Mutations in a helical minibinder against a Pseudomonas TolC family protein

The target is a TolC family protein from Pseudomonas.

Target sequence: MRRCRMRMGTAAAEAALASYEQEGLLPLEESANAFSDYGKRQERLVSLVRQSEASRAAAQQAAIRYREGTTDFLVLLDAEREQLSAEDAQAQAEVELYRGIVAIYRSLGGGWQPSA

Starting binder sequence: MSPAEKISYLIELVKEKPDITLEELRELFHEPYEEMLEEVRKNPGSKEAREEFLEKSSEIKEIFEEVEEREEKQ

The two are predicted to dock like this:
């Protein structure tokens, strides 16, 4: 039976190579997912910055019109509420973006956790 | 009293005034509302001030909407 020696040496080498290749592929997949997630968080932040800028401008106009008596209090209140709500959402998105950076570092083989 | 405390007091007071008008509501809430908003603007890093403003302004909005609907029916 010729299988015993060749099977032992070849099988061990093939198992070691497959294990090495799988470990290399796992870090690449984690990195690709982390960069993709970070990109989505960037897009969300850009959108919320635009929303905050627009709502701030609307609130400034509503305040002027209210002082001039050309709009009512509910219109002013809604505009100012929208501005502060949009600024809150932007601040939360900024935090999530920084957390996405940490996820990238983890995906590159870092075991570092800043909150721990 | 803080602006938010003044607003809370006025909200309770208005509940006992079923005939209150929109003009009376504006006269009661205008100054405390402006003070609360000014506190938020002077403390831009305070999440607590923004959350308090959003909570109290939502309560003010509900009261104004109820009275506005009542006045439209006449």
């Amino acid at each position: 039976m010729r299988r015993c020696r060749m099977r032992m040496g070849t099988a061990a080498a093939e198992a070691a190579l497959a294990s090495y290749e799988q470990e290399g592929l796992l870090p690449l997949e984690e990195s690709a997912n982390a960069f993709s997630d970070y990109g989505k968080r960037q897009e969300r932040l850009v959108s919320l910055v635009r929303q905050s800028e627009a709502s701030r401008a609307a609130a400034q106009q509503a305040a002027i019109r209210y002082r001039e008596g050309t709009t009512d209090f509910l219109v002013l209140l809604d505009a100012e509420r929208e501005q502060l709500s949009a600024e809150d959402a932007q601040a939360q998105a900024e935090v999530e973006l920084y957390r996405g950076i940490v996820a990238i570092y983890r995906s590159l083989g870092g075991g570092w956790q800043p909150s721990a | 009293m803080s602006p938010a405390e003044k607003i809370s007091y006025l909200i309770e007071l208005v509940k006992e005034k079923p005939d209150i008008t929109l003009e009376e509501l504006r006269e009661l809430f205008h100054e405390p509302y402006e003070e609360m908003l000014e506190e938020v603007r002077k403390n831009p890093g305070s999440k607590e001030a923004r959350e308090e403003f959003l909570e109290k302004s939502s309560e003010i909005k509900e009261i104004f909407e109820e009275v506005e609907e009542r006045e439209e029916k006449q």

All structures and effects on binding described here are computed by a model rather than measured.

The first variant combines V40I in helix 2 of the binder with F53D in helix 3. In the starting design, V40 rests against target L84, and F53 against target R81 and L84. Predicted binding is greatly reduced, and the binder can no longer be placed reliably. Putting a carboxylate where an aromatic ring covered a leucine is a likely cause, although V40I may contribute.

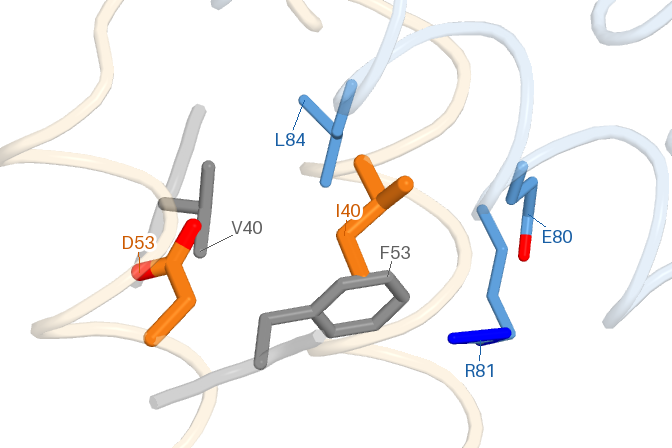
F53D and V40I are overlaid on the starting pose near target E80, R81 and L84, with old side chains in gray, new ones in orange and target residues in blue. The close-ups each come from a single predicted structure, whose polar contacts are dashed; only those that persist from model to model count as bonds in the text.

S58G removes a helix 3 side chain that only grazes target R81. The variant ranks higher and becomes the parent, the best design so far and the basis for further mutations. Glycine remains marginal to R81, while binder R50 gains contact with target L84 and binder R41 loses its salt bridge to target E80. A small shift in how the helices meet is possible, but the contacts do not clearly explain the gain.

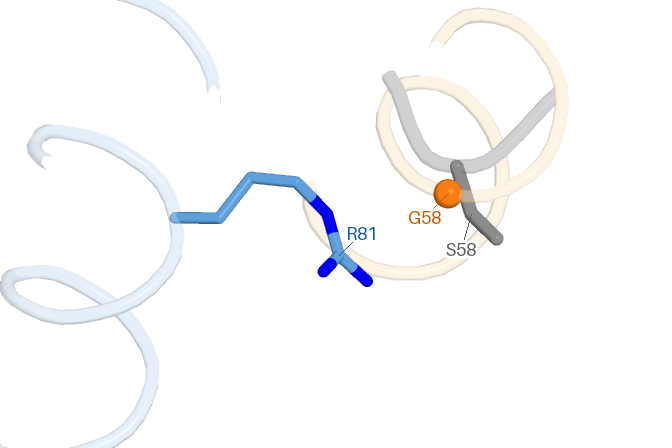
S58G is shown beside target R81.

K47D and L54M both alter helix 3. K47 lies at the edge of target D88, while L54 touches target R81, L84 and S85 and makes a backbone hydrogen bond with R81. Predicted binding is essentially unchanged, and the parent is kept. D47 has no steady partner, and M54 retains only the interactions with R81, suggesting that the leucine's other contacts add little.

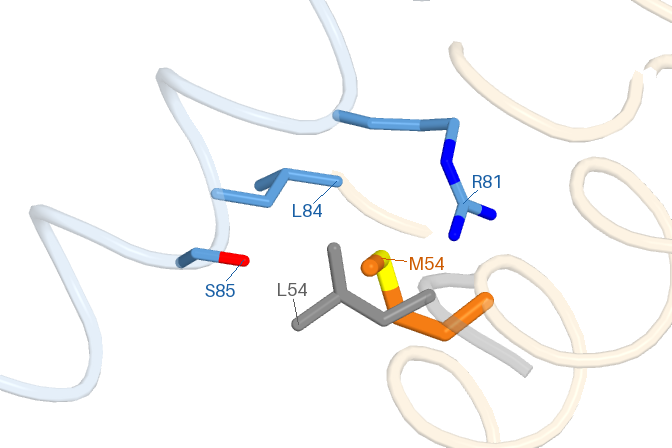
L54M is shown with target R81, L84 and S85.

The next variant carries H30V in helix 2 with R50Y and S57W in helix 3. In the parent, H30 hydrogen-bonds to target Y66, R50 touches target L84 and pairs with D88, and S57 hydrogen-bonds to target R81. Computed binding goes down. On the target, V30 now meets Y66 and F73, Y50 lies against L84 and D88, and W57 spreads over L77, D78 and R81, bonding to the L77 backbone. These contacts apparently fail to replace the lost polar interactions, though the mutations cannot be judged separately.

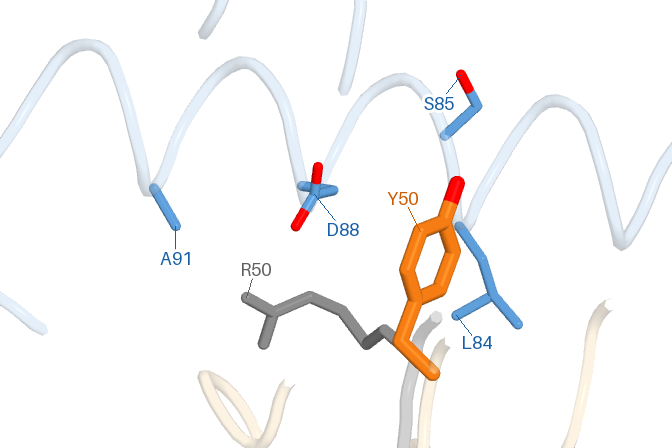
R50Y is shown among target L84, S85, D88 and A91.

H30I and L37H change two helix 2 residues, the histidine bonded to target Y66 and a leucine lying against target E80. The pair is expected to enhance affinity, and both mutations pass into the parent. I30 contacts target Y66 and F73, H37 stays beside E80, and binder R41 gains a salt bridge to target E87. Histidine may be a better neighbor for the acid, and isoleucine may suit the aromatic rings, but neither effect is isolated here.

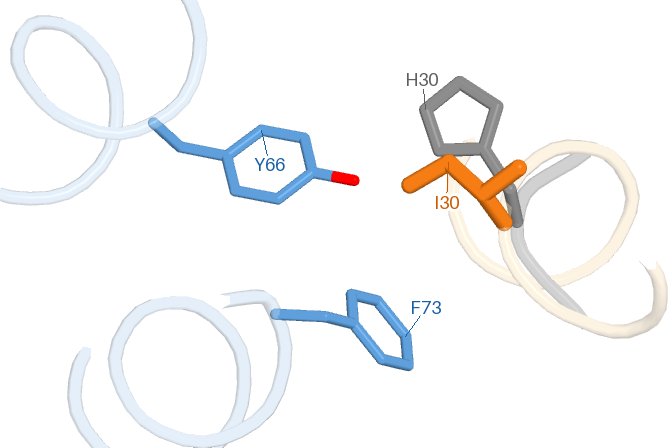
H30I is shown next to target Y66 and F73.

R26A in helix 2 and I60V in helix 3 shorten side chains that touch target F73 and L77, respectively. This variant ranks far lower and yields no dependable model of the complex. Trimming both may leave this hydrophobic stretch of the target poorly covered.

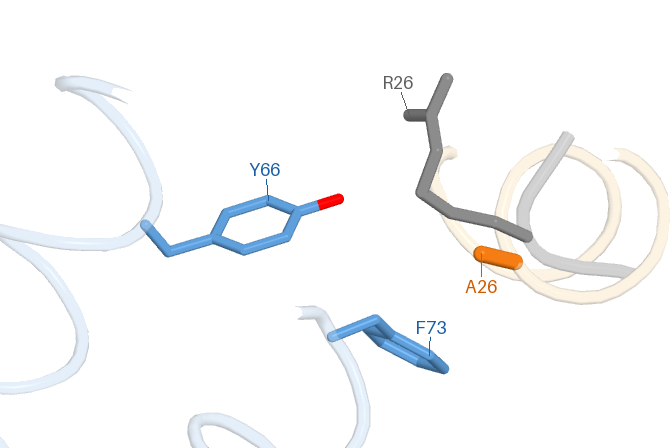
R26A is overlaid on the parent's pose near target Y66 and F73.

I30V, L54A and E68V are introduced together. I30 sits against target Y66 and F73, L54 against target R81 and L84, and E68, in helix 3, just reaches target L74. Predicted binding is improved, making this the new parent. V30 keeps both aromatic contacts, A54 keeps only the backbone hydrogen bond with R81, and V68 has no lasting contact. Binder R26 trades its contact with F73 for a salt bridge to target D72. That pairing, or the removal of a glutamate near an acidic surface, could help, but the source of the gain is unresolved.

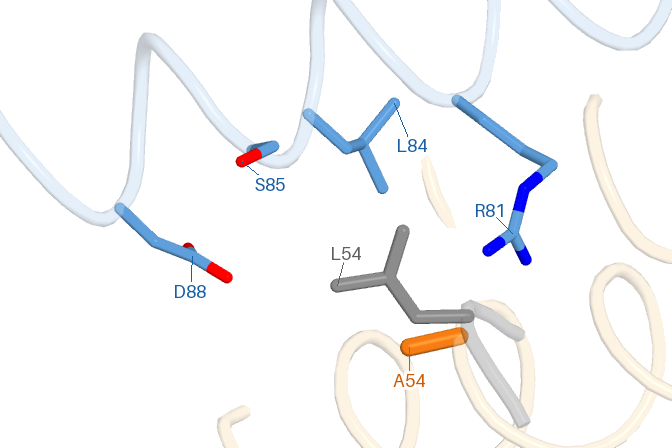
L54A is shown with target R81, L84, S85 and D88.

K47R exchanges one basic residue for another at a helix 3 position with no steady target contact. The variant ranks about level with the parent and is not retained. Arginine finds no partner either, which probably explains the indifference.

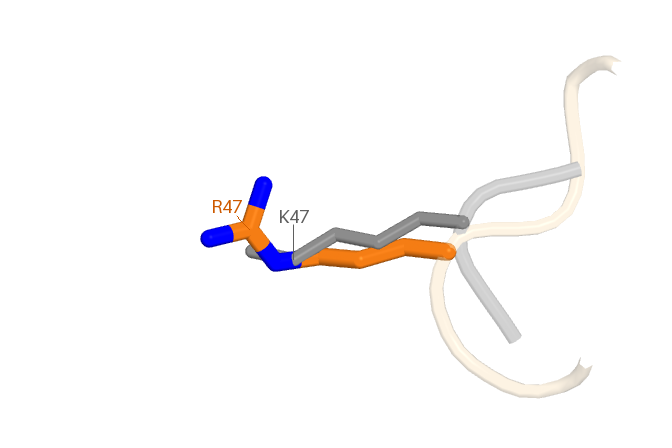
K47R is shown with no target residue close enough to draw.

V30E places an acid where valine meets target Y66 and F73, and H37L restores leucine beside target E80. Computed binding hardly moves, so the parent stands. E30 hydrogen-bonds to Y66 but leaves F73, and L37 still touches E80. The salt bridges from binder R26 and R41 disappear, suggesting that neither is indispensable. The result also argues against a strict need for histidine at position 37.

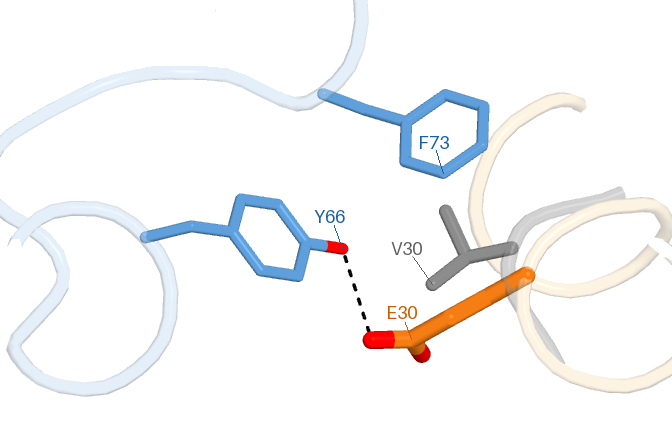
V30E is shown beside target Y66 and F73.

Y33K, S57D and K61Y span helices 2 and 3. Y33 lies across target F73 and L77 and hydrogen-bonds to E80, S57 bonds to target R81, and K61 forms a salt bridge with target D78. Predicted binding falls sharply, leaving the binder's placement uncertain. Losing an aromatic ring and several matched polar groups at once is a plausible cause.

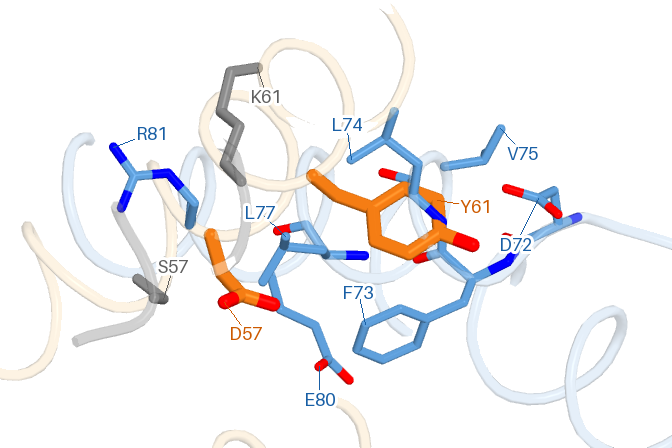
K61Y and S57D are overlaid on the parent's pose with target D72, F73, L74, V75, L77, E80 and R81.

R26V removes the arginine paired with target D72, while Y33F keeps the ring that meets target F73 and L77 but deletes the hydroxyl bonded to E80. The combination is expected to reduce affinity greatly, and no well-defined complex emerges. The hydroxyl may be an important anchor, although loss of the long arginine could also be responsible.

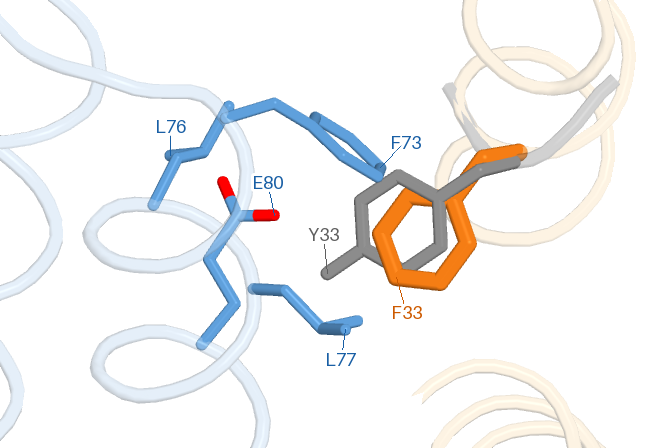
Y33F is overlaid on the parent's pose near target F73, L76, L77 and E80.

V30L, E34F and R41K all lie along helix 2. V30 contacts target Y66 and F73, E34 only brushes Y66, and R41 touches target L84 while pairing with E87. The variant ranks far below the parent, with no trustworthy binding geometry. Two larger side chains might crowd Y66, or lysine might substitute poorly for arginine's broad, flat charged group.

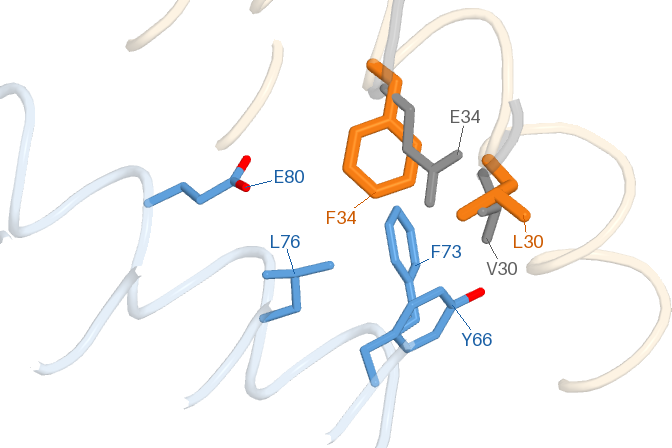
V30L and E34F are shown with target Y66, F73, L76 and E80.

S57L alone replaces the serine that sits against target R81 and hydrogen-bonds to it. Computed binding drops steeply, and the model cannot settle on an orientation. Here the loss belongs to one position, where a small hydroxyl-bearing residue seems to fit especially well. Bulk alone is an incomplete explanation, since the earlier variant containing the larger tryptophan still formed a modelled complex, with a different hydrogen bond.

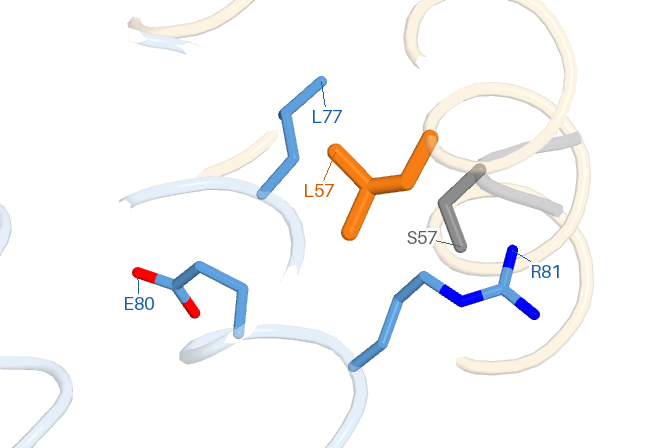
S57L is shown among target L77, E80 and R81.

R26Y replaces the partner of target D72, and F64L replaces a helix 3 ring that contacts target F73. Predicted binding is much reduced, and the interface is no longer well defined. Leucine may not reproduce the fit between two aromatic rings. However, every variant that replaces R26 has also fared badly, so either mutation could account for the loss.

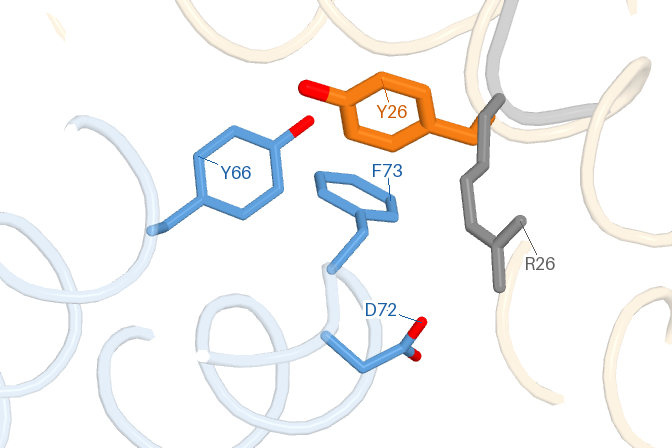
R26Y is overlaid on the parent's pose near target Y66, D72 and F73.

P18D and G58D introduce aspartates at a loop proline with no steady target contact and at the glycine bordering target R81. The variant ranks much lower and has no reliable docked arrangement. A nearby arginine evidently does not guarantee a benefit from an acid. Position 58 may favor minimal bulk, consistent with S58G, or losing the proline may unsettle the binder's loop.

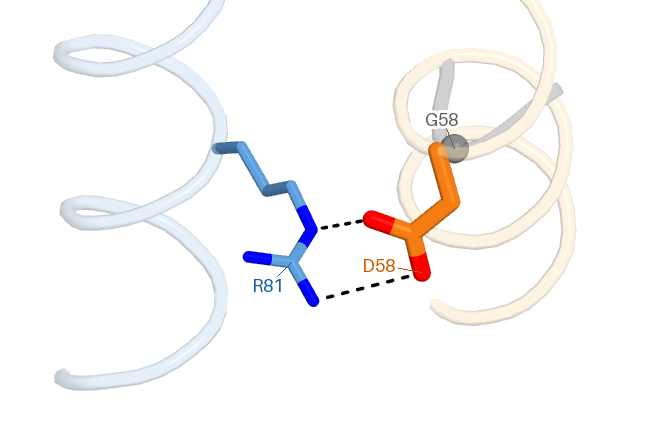
G58D is shown beside target R81.

V30E is now made by itself, at the valine touching target Y66 and F73. Predicted binding is about the same, and the parent keeps valine. Glutamate again gives up F73 and hydrogen-bonds to Y66. Polar and nonpolar contacts appear roughly interchangeable here, perhaps because tyrosine offers both a hydroxyl and a ring.

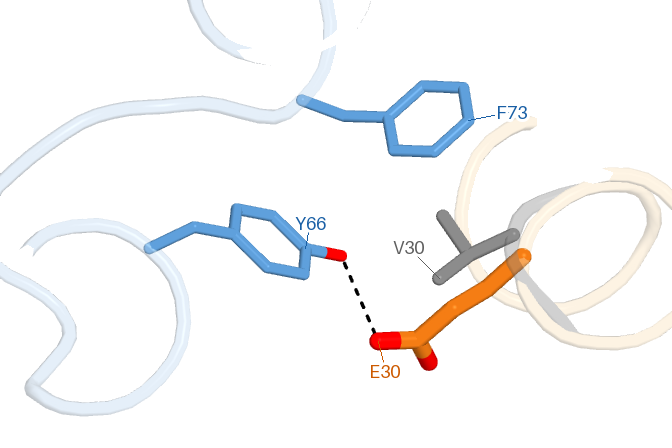
The single mutation V30E is shown with target Y66 and F73.

R41N shortens the residue that reaches target L84 and E87, and S57D replaces the serine bonded to target R81. Computed binding goes down sharply, with no convincing placement of the binder. Aspartate could in principle pair with R81, but it may also be repelled by target D78 and E80. Asparagine, meanwhile, lacks the reach and charge of R41, so both mutations are suspect.

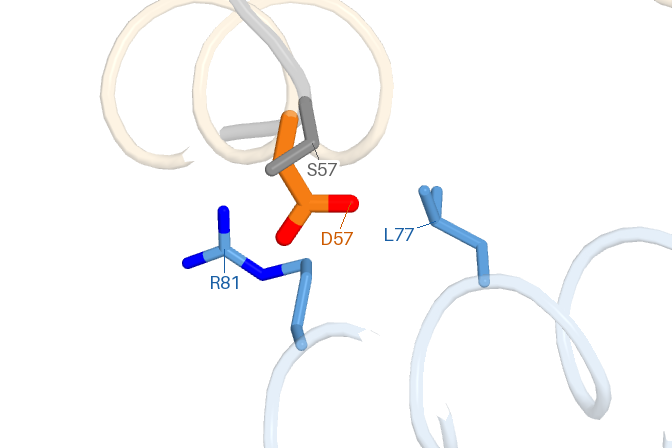
S57D is overlaid on the parent's pose near target L77 and R81.

R50P, S57N and K61A change the helix 3 residues that make polar contacts with target D88, R81 and D78, respectively. A large reduction in affinity is expected, and the complex cannot be modelled with confidence. The variant removes the charges behind both salt bridges and puts proline within a helix, so it probably harms the binder's shape as well as its contacts.

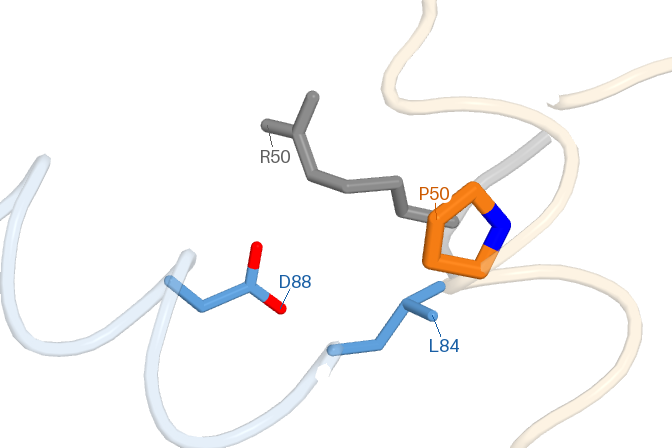
R50P is overlaid on the parent's pose beside target L84 and D88.

V40A trims the helix 2 valine that rests on target L84. The variant ranks lower than the parent. Alanine scarcely reaches L84, and new contacts from binder K61 to target L77 and binder E65 to target L74 do not compensate. Valine's branched side chain probably supplies useful hydrophobic cover for L84.

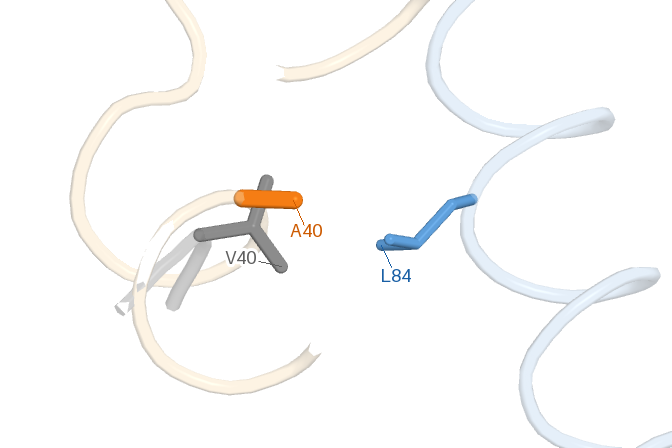
V40A is shown next to target L84.

The best design overall is the parent formed by I30V, L54A and E68V. Relative to the start it carries H30V, L37H, L54A, S58G and E68V, and it ranks far higher, with a confidently predicted interface.

Final binder sequence: MSPAEKISYLIELVKEKPDITLEELRELFVEPYEEMHEEVRKNPGSKEAREEFAEKSGEIKEIFEEVVEREEKQ

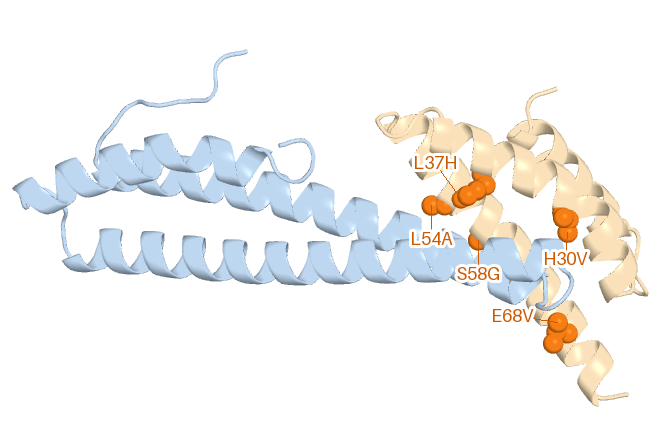
The final complex is shown with the target in pale blue, the binder in pale orange and the side chains that differ from the start as orange spheres.

The predictions favor a binder whose helices 2 and 3 cover target F73, L77 and L84 with nonpolar surface while supplying polar partners to the charged residues around them. Binder Y33, I60 and F64 cover the F73 and L77 patch, with the Y33 hydroxyl bonded to target E80, and binder V40 and F53 cover L84. Binder R26, R41, R50 and K61 offer positive charges to target D72, E87, D88 and D78, respectively, although the first two bridges can lapse at little predicted cost. Most of these assignments rest on modelled contacts and combined mutations. The clearest individual preferences are for serine over leucine at 57 and glycine over serine at 58, both near target R81, and for valine over alanine at 40.

There is more freedom at binder position 30, where valine and glutamate serve about equally, and at 37, 47 and 54. The predictions disfavor shrinking V40 or replacing S57, and they rank poorly the combinations that strip the aromatic groups or the Y33 hydroxyl, replace the interface arginines, put proline in helix 3, or place aspartate at 53, 57 or 58, even though target R81 lies close by.